# Changing a nanobody against a KEOPS Pcc1-like subunit

The starting design is a 123-residue nanobody that sits against a mostly helical surface of its target, the KEOPS complex Pcc1-like subunit from unclassified Candidatus Nanohaloarchaea. All structures and binding outcomes described here come from computation, not measurement.

Target sequence: MKSEVKIETRQPESLKQILDQSLETSGPVKHRLTQNKESVTVNTETETLGQLRGCTDTVFRLATLSKKILER

Starting nanobody: EVQLLESGGGEVQPGGSLRLSCAASGFLFSEAFMSWYRQAPGKQREWVSVILPSGSTVYAESVKGRFTISRDNAKNTLYLQMSSLRAEDTAVYYCVRFTPDENGYPGSVYDYWGQGTLVTVKP

Backbone model:
């Protein structure tokens, strides 16, 4: 099961670092972060749809926090 | 009530070092995202560093390799060790707590600020 979340930011290097340090990869759950010029894309892969929903919600929560830290 | 009190600022020559402290109370310190910001005269506030509950640290590019953020959970104290200081590091430095989970996290992130401590790096 896969999701892709693109997070627009003026500080993609710092955002990727915070998310890399905040997101866990364990067993069937994998996160891959791709940095672009004005964004970070998070690709999440899980075994079940329920896992995908929970992991993708965590991505939204951490992205919201991270953007507030960087853009405050 | 959340309280953050910075100390350790002062005057220093270029290339010098300072250690900033932030005494914290009123929240569960070990579970907080804690960060340092700075504001130079006439400039916008600039994020400096963050330390995560896990102990992981992230730095602004302008301070990487020169500044180290740390925390002592037993003393409820956040630190910023600054070295190789430059004139552009002159600013008021603020200790900031972020909370992602207060009252249902999904729509609110709150930030709590200290009063600041002045660091002056002489030209």
């Amino acid at each position: 099961m896969k999701s892709e979340v693109k997070i627009e930011t003026r500080q993609p290097e710092s955002l990727k670092q915070i998310l890399d340090q905040s997101l866990e990869t364990s067993g069937p759950v994998k996160h891959r972060l791709t940095q672009n010029k004005e964004s970070v894309t998070v690709n999440t892969e899980t075994e079940t749809l329920g896992q995908l929903r929970g992991c993708t919600d965590t991505v939204f929560r951490l992205a919201t926090l991270s953007k507030k830290i960087l853009e405050r | 009530e959340v309280q953050l009190l910075e100390s350790g600022g002062g005057e220093v020559q270029p290339g010098g070092s300072l250690r900033l402290s932030c005494a914290a109370s009123g929240f569960l310190f070990s579970e907080a995202f804690m960060s340092w910001y700075r504001q130079a005269p006439g400039k916008q506030r600039e994020w400096v560093s963050v330390i995560l509950p896990s102990g992981s640290t992230v730095y602004a590019e302008s301070v990487k390799g020169r500044f180290t953020i740390s925390r002592d959970n037993a003393k409820n104290t956040l630190y910023l060790q600054m070295s190789s200081l430059r004139a552009e590091d002159t600013a008021v430095y603020y200790c900031v707590r972020f909370t992602p989970d207060e009252n249902g996290y999904p729509g609110s992130v709150y930030d709590y600020w200290g009063q600041g401590t002045l660091v002056t790096v002489k030209p």

Residues are numbered sequentially along each chain, not by an antibody scheme.

The centre of the interface is hydrophobic: binder F33, W47, V50 and F98 together cover target I18, L65, I69 and L70. On one side, CDR2 lies against target Q17, Q21 and S22. On the other, binder D111 forms salt bridges with target K68 and R72, while binder Y37 hydrogen-bonds to the backbone of target I69.

Each round changes the best design so far, called the template, and is compared with it.

## Round 1: F98L and Y105F

In CDR3, F98 rests against target L65, K68, I69 and R72, while Y105 has no steady partner. Changing them to leucine and phenylalanine decreases predicted affinity, so the template stays.

The variant cannot be placed reliably on the target. Leucine may fill the space at 98 poorly, but either change could be responsible.

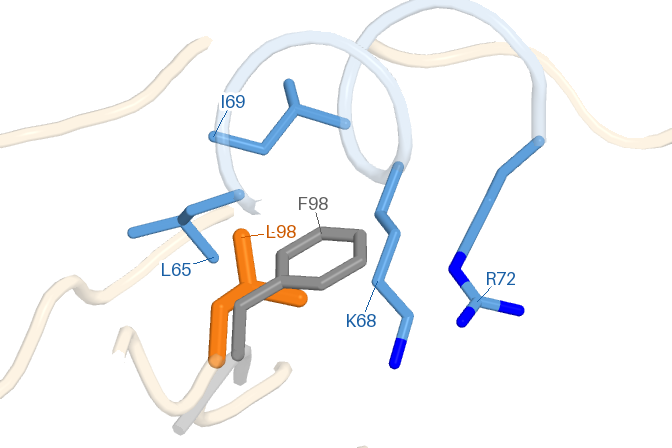
F98L beside target L65, K68, I69 and R72, with the old side chain gray, the new one orange and target residues blue. In every panel, a dashed line is a polar contact in that particular model; only those that persist from model to model count as bonds in the text.

## Round 2: V58E and V109I

V58 in CDR2 touches target Q17 and I18. V109 in CDR3 lies against target T64, L65 and K68, and its backbone hydrogen-bonds to that lysine. Glutamate at 58 with isoleucine at 109 is predicted to be severely damaging, and both are dropped.

No dependable pose emerges. Burying a charge beside target I18 is a plausible cost, though the isoleucine may contribute.

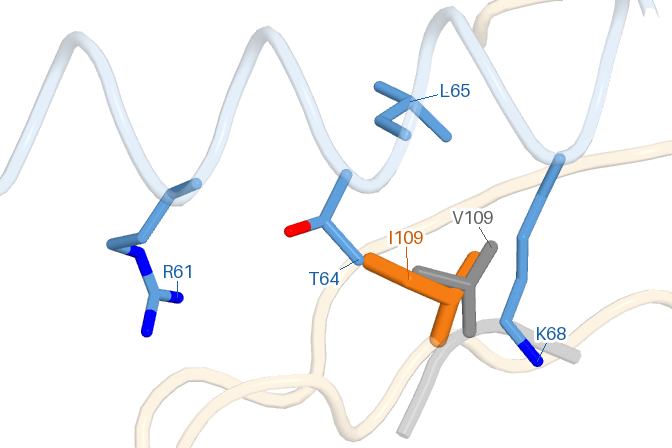
V109I with target R61, T64, L65 and K68.

## Round 3: Y105E and D111W

Y105, which lacks a steady contact, becomes glutamate. D111, the CDR3 partner of target K68 and R72, becomes tryptophan. Predicted affinity decreases sharply, leaving the template in place.

The new binding geometry is uncertain. A bulky indole may fit badly beside the two basic side chains, but its effect cannot be separated from that of Y105E.

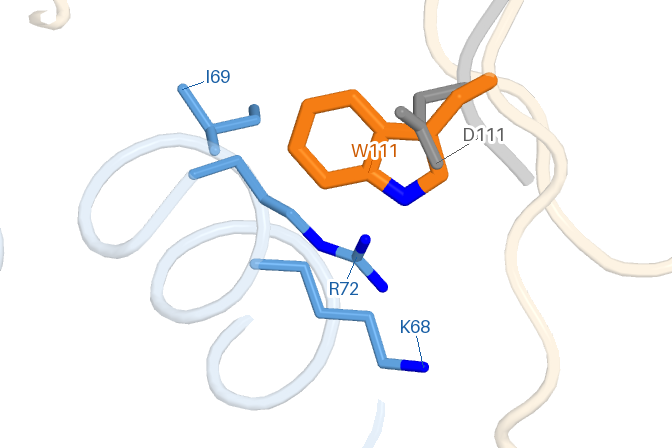
D111W with target K68, I69 and R72.

## Round 4: V109Y

V109, against target T64, L65 and K68, now changes alone to tyrosine. This is predicted to be tolerated, with no clear gain, and is not kept.

Y109 retains the backbone hydrogen bond to target K68 but packs only against target L65. Binder R45 gains a hydrogen bond to the backbone of target R72, so gains and losses may balance.

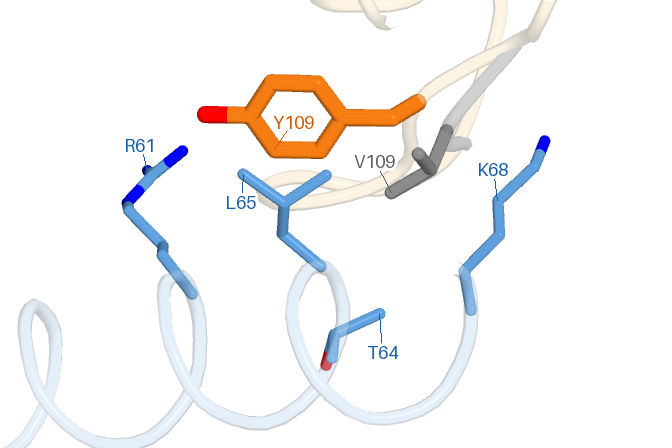
V109Y with target R61, T64, L65 and K68.

## Round 5: L52H

L52 in CDR2 lies against target Q21 and S22. With histidine in its place, predicted affinity decreases greatly, and leucine stays.

The model gives no trustworthy contacts to inspect. A rigid, polar ring may be hard to accommodate against this helix.

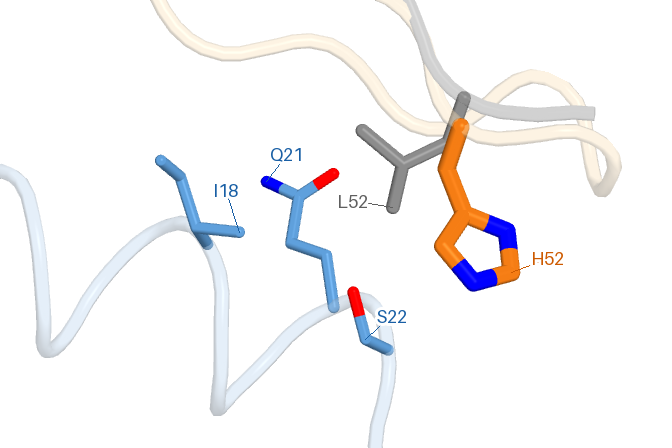
L52H with target I18, Q21 and S22.

## Round 6: L52F

The same leucine, beside target Q21 and S22, becomes phenylalanine. The change is predicted to be damaging, though less so than histidine, and is discarded.

Again the pose is unresolved. Since both a polar and a nonpolar ring do poorly, size or shape probably matters here.

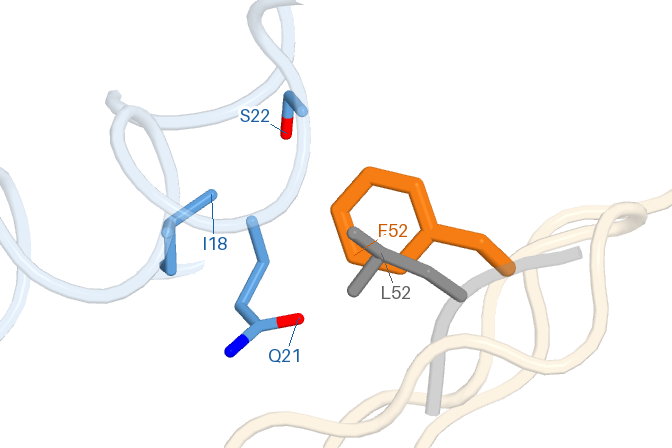
L52F with target I18, Q21 and S22.

## Round 7: V50M and V58W

In CDR2, V50 bridges target I18 and I69, and V58 touches target Q17 and I18. Enlarging them to methionine and tryptophan brings a large decrease in predicted affinity. Both valines remain.

The variant has no convincing placement. The added bulk may hold the surfaces apart, although neither change is tested alone.

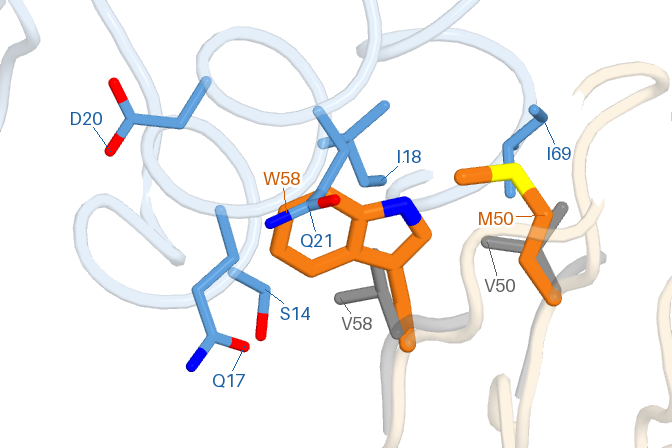
V50M and V58W, laid onto the template's pose, with target S14, Q17, I18, D20, Q21 and I69.

## Round 8: P100Y

P100 in CDR3 makes no steady contact with the target. When it becomes tyrosine, predicted affinity increases, and the variant becomes the template.

Y100 lies against target R61 and L65 and hydrogen-bonds to the arginine's backbone, while binder F98 loses contact with target L65. The gain probably comes from reaching more surface with a ring that also carries a hydroxyl. Removing proline may also let the loop adjust.

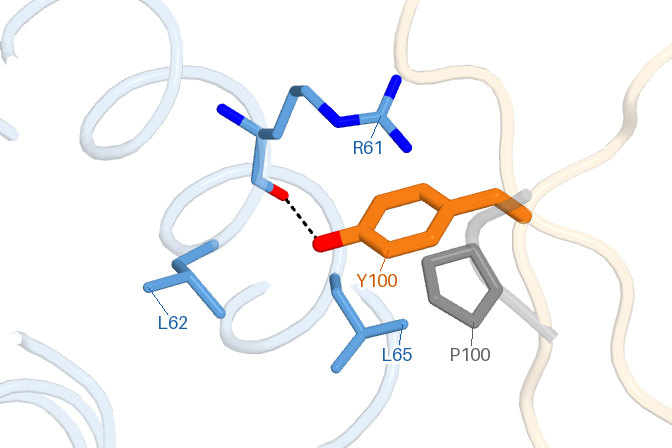
P100Y with target R61, L62 and L65.

## Round 9: S56A

S56 in CDR2 touches target Q21. Changing it to alanine leaves predicted affinity about the same, so the template keeps serine.

A56 still touches the glutamine, which suggests that the hydroxyl contributes little.

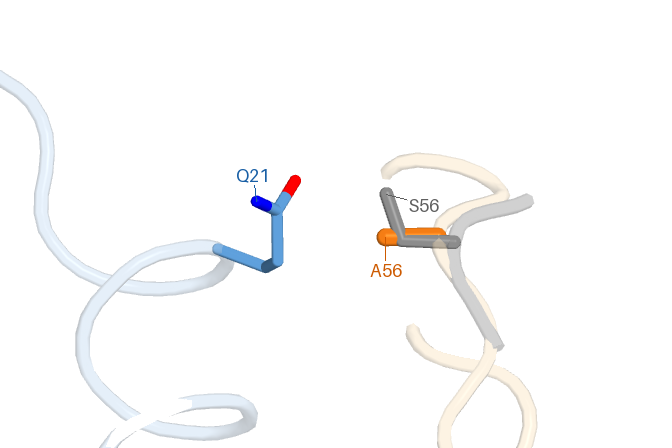
S56A with target Q21.

## Round 10: F98W and G107A

F98 now contacts target K68, I69 and R72, and G107, also in CDR3, grazes target R61 and T64. Tryptophan at 98 with alanine at 107 is predicted to be damaging, and neither is kept.

W98 reaches target L65 but loses target R72, and A107 has no steady contact. Binder P106 gains target L65, but binder V109 loses target T64 and L65, and binder W47 loses target I69. Extra volume at either position may displace neighbouring side chains.

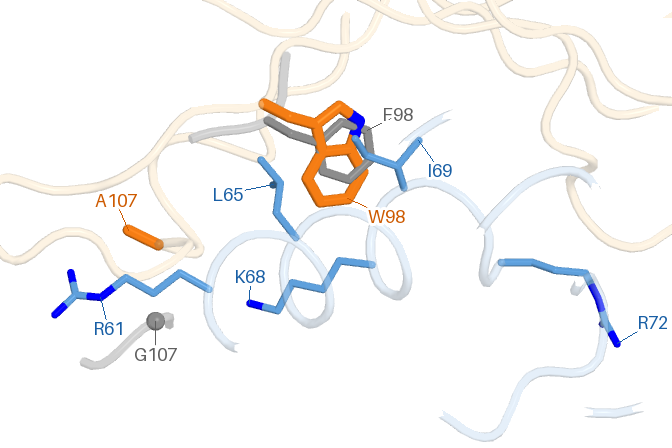
F98W and G107A with target R61, L65, K68, I69 and R72.

## Round 11: F29V, S56A and D111E

F29 in CDR1 has no steady partner, S56 touches target Q21, and D111 pairs with target K68 and R72. They become valine, alanine and glutamate. The combination is predicted to be advantageous, and all three enter the template.

V29 still lacks a steady contact, and A56 stays on target Q21. E111 keeps only the salt bridge to target R72, while binder L52 gains target I18. S56A alone is neutral, which points toward the other changes, but the contacts do not clearly explain the gain.

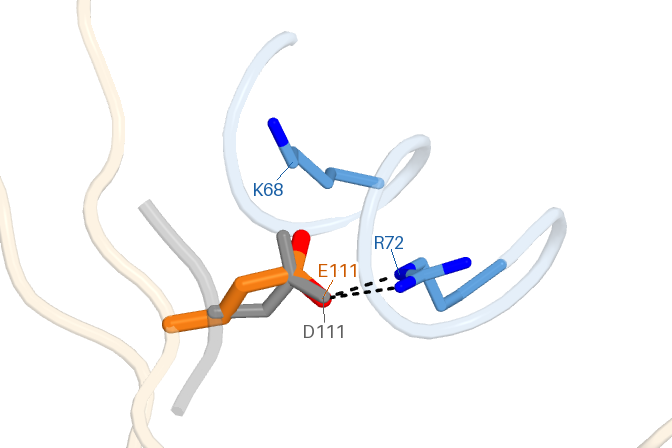
D111E with target K68 and R72.

## Round 12: F33L

F33 in CDR1 sits on target L65 and I69, at the centre of the interface. Leucine here is predicted to be highly damaging, so phenylalanine is retained.

L33 touches the same residues, yet binder L52 loses target I18, binder F98 loses target K68, and binder Y100 loses its hydrogen bond to target R61. The broad ring probably both fills the hydrophobic centre and supports the surrounding contacts.

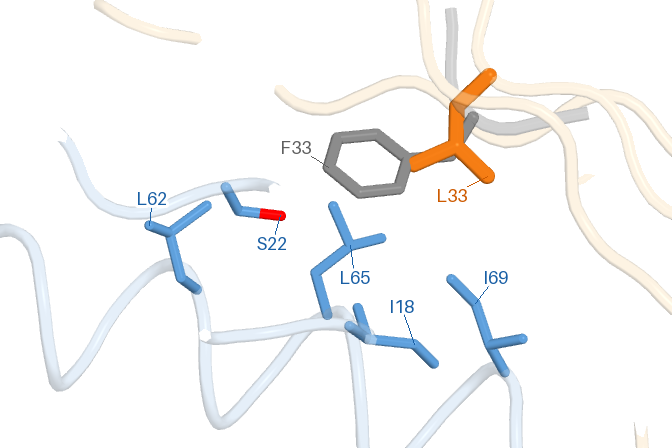
F33L with target I18, S22, L62, L65 and I69.

## Round 13: F98Y and E111T

In this template F98 touches target K68 and I69, and E111 pairs with target R72. With tyrosine and threonine in their places, predicted affinity is essentially unchanged, and the template stands.

Y98 keeps the same partners. T111 gives up the salt bridge and touches target K68, while binder Y37 trades packing on target R72 for a hydrogen bond to the backbone of target E71. The salt bridge therefore seems replaceable, at least in this pairing.

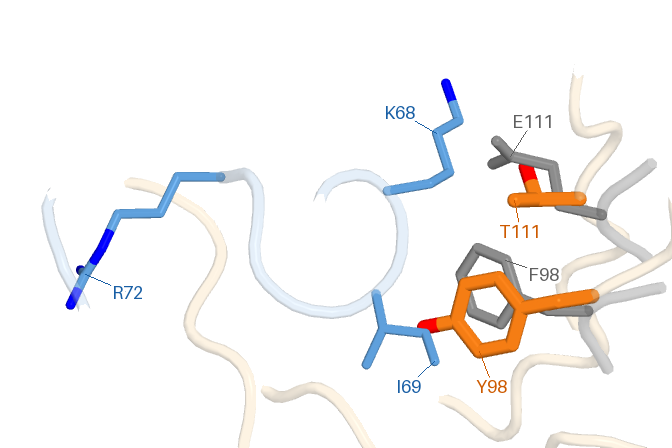
F98Y and E111T with target K68, I69 and R72.

## Round 14: G104S

G104 in CDR3 has no consistent target contact. Serine is predicted to be tolerated but offers no advantage, so glycine stays.

S104 also finds no partner. Binder V109 gains target T64, while binder Y100 loses hydrogen bonds to the backbone of target R61 and L62, and binder E102 loses a salt bridge to target R61. These polar contacts may add little net stability.

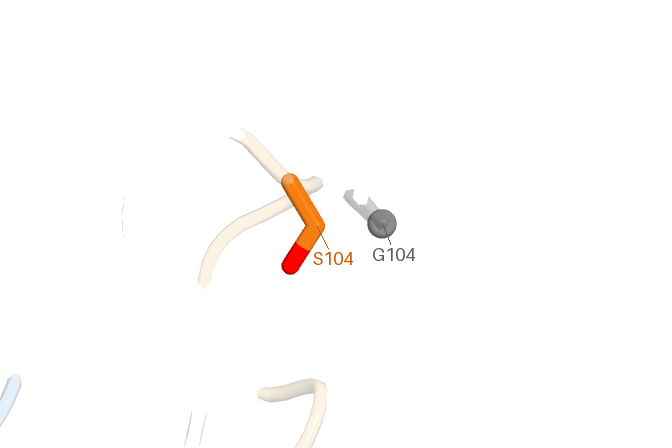
G104S, with no target residue close enough to be drawn.

## Round 15: L52T and F98M

L52, now against target I18 and Q21, becomes threonine. F98, against target K68 and I69, becomes methionine. Predicted affinity increases, and both changes are carried forward.

T52 only brushes the target, whereas M98 contacts target K68, I69 and R72. Binder S54 gains a hydrogen bond to the backbone of target Q21, and binder F33 and V109 reach target L62 and T64, respectively. Binder Y100 loses its hydrogen bonds to the target backbone, and binder W47 loses target S14. A smaller residue at 52 and a flexible one at 98 may let the surfaces settle together, but neither can be credited alone.

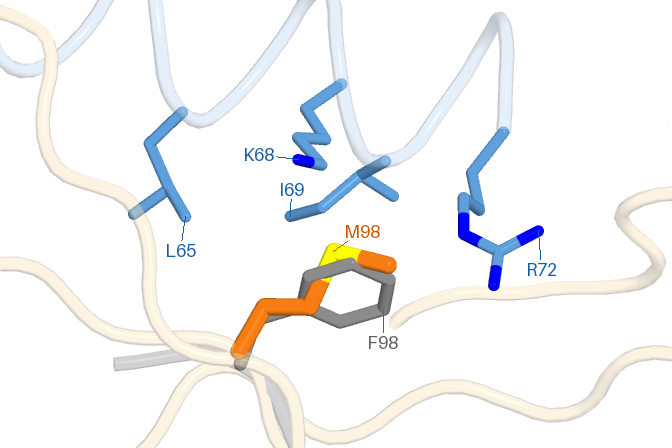
F98M with target L65, K68, I69 and R72.

## Round 16: T99V and Y100F

In CDR3, T99 grazes target L65, and Y100 lies against target R61, L62 and L65. Valine and phenylalanine remove a hydroxyl from each. Predicted affinity decreases steeply, and the pair is rejected.

V99 remains marginal, F100 loses target L62, and binder V109 loses target T64, although binder Y37 and W47 gain contacts. Either hydroxyl may help organise the loop, but these modest shifts do not explain so large a loss.

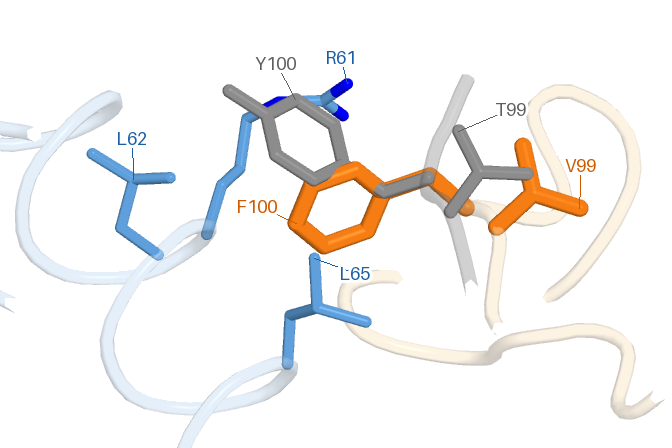
T99V and Y100F with target R61, L62 and L65.

## The resulting design

The best design is the template from round 15, carrying F29V, L52T, S56A, F98M, P100Y and D111E. Its predicted affinity is far above that of the start, and its interface is modelled with moderate confidence.

Final sequence: EVQLLESGGGEVQPGGSLRLSCAASGFLVSEAFMSWYRQAPGKQREWVSVITPSGATVYAESVKGRFTISRDNAKNTLYLQMSSLRAEDTAVYYCVRMTYDENGYPGSVYEYWGQGTLVTVKP

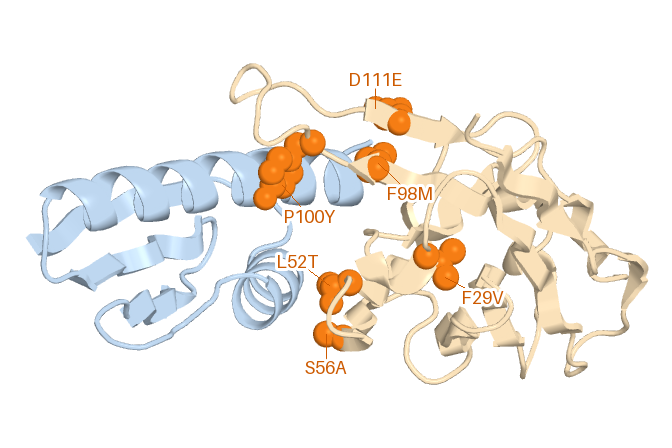
The final complex, with the target pale blue, the binder pale orange and side chains that differ from the start as orange spheres.

## What this target wants from a binder

The predictions favor a hydrophobic centre over target I18, L62, L65 and I69, with phenylalanine at binder position 33 and compact valines at 50 and 58. Tyrosine at 100, the only change predicted to help on its own, extends this surface to target R61, which also hydrogen-bonds to the CDR3 backbone.

Around the centre, they favor threonine at 52 together with methionine at 98. Binder E111 complements target K68 and R72 in the final model, although threonine is tolerated there alongside Y98. Binder positions 56, 104 and 109 each accept an alternative, while framework Y37 and W47 make contacts whose importance is untested.

The predictions disfavor rings at 52 and leucine at 33. Less certainly, because the changes come in pairs, they also argue against charge at 58, added bulk at 50 and 58, leucine at 98, tryptophan at 98 or 111, and removing both hydroxyls at 99 and 100.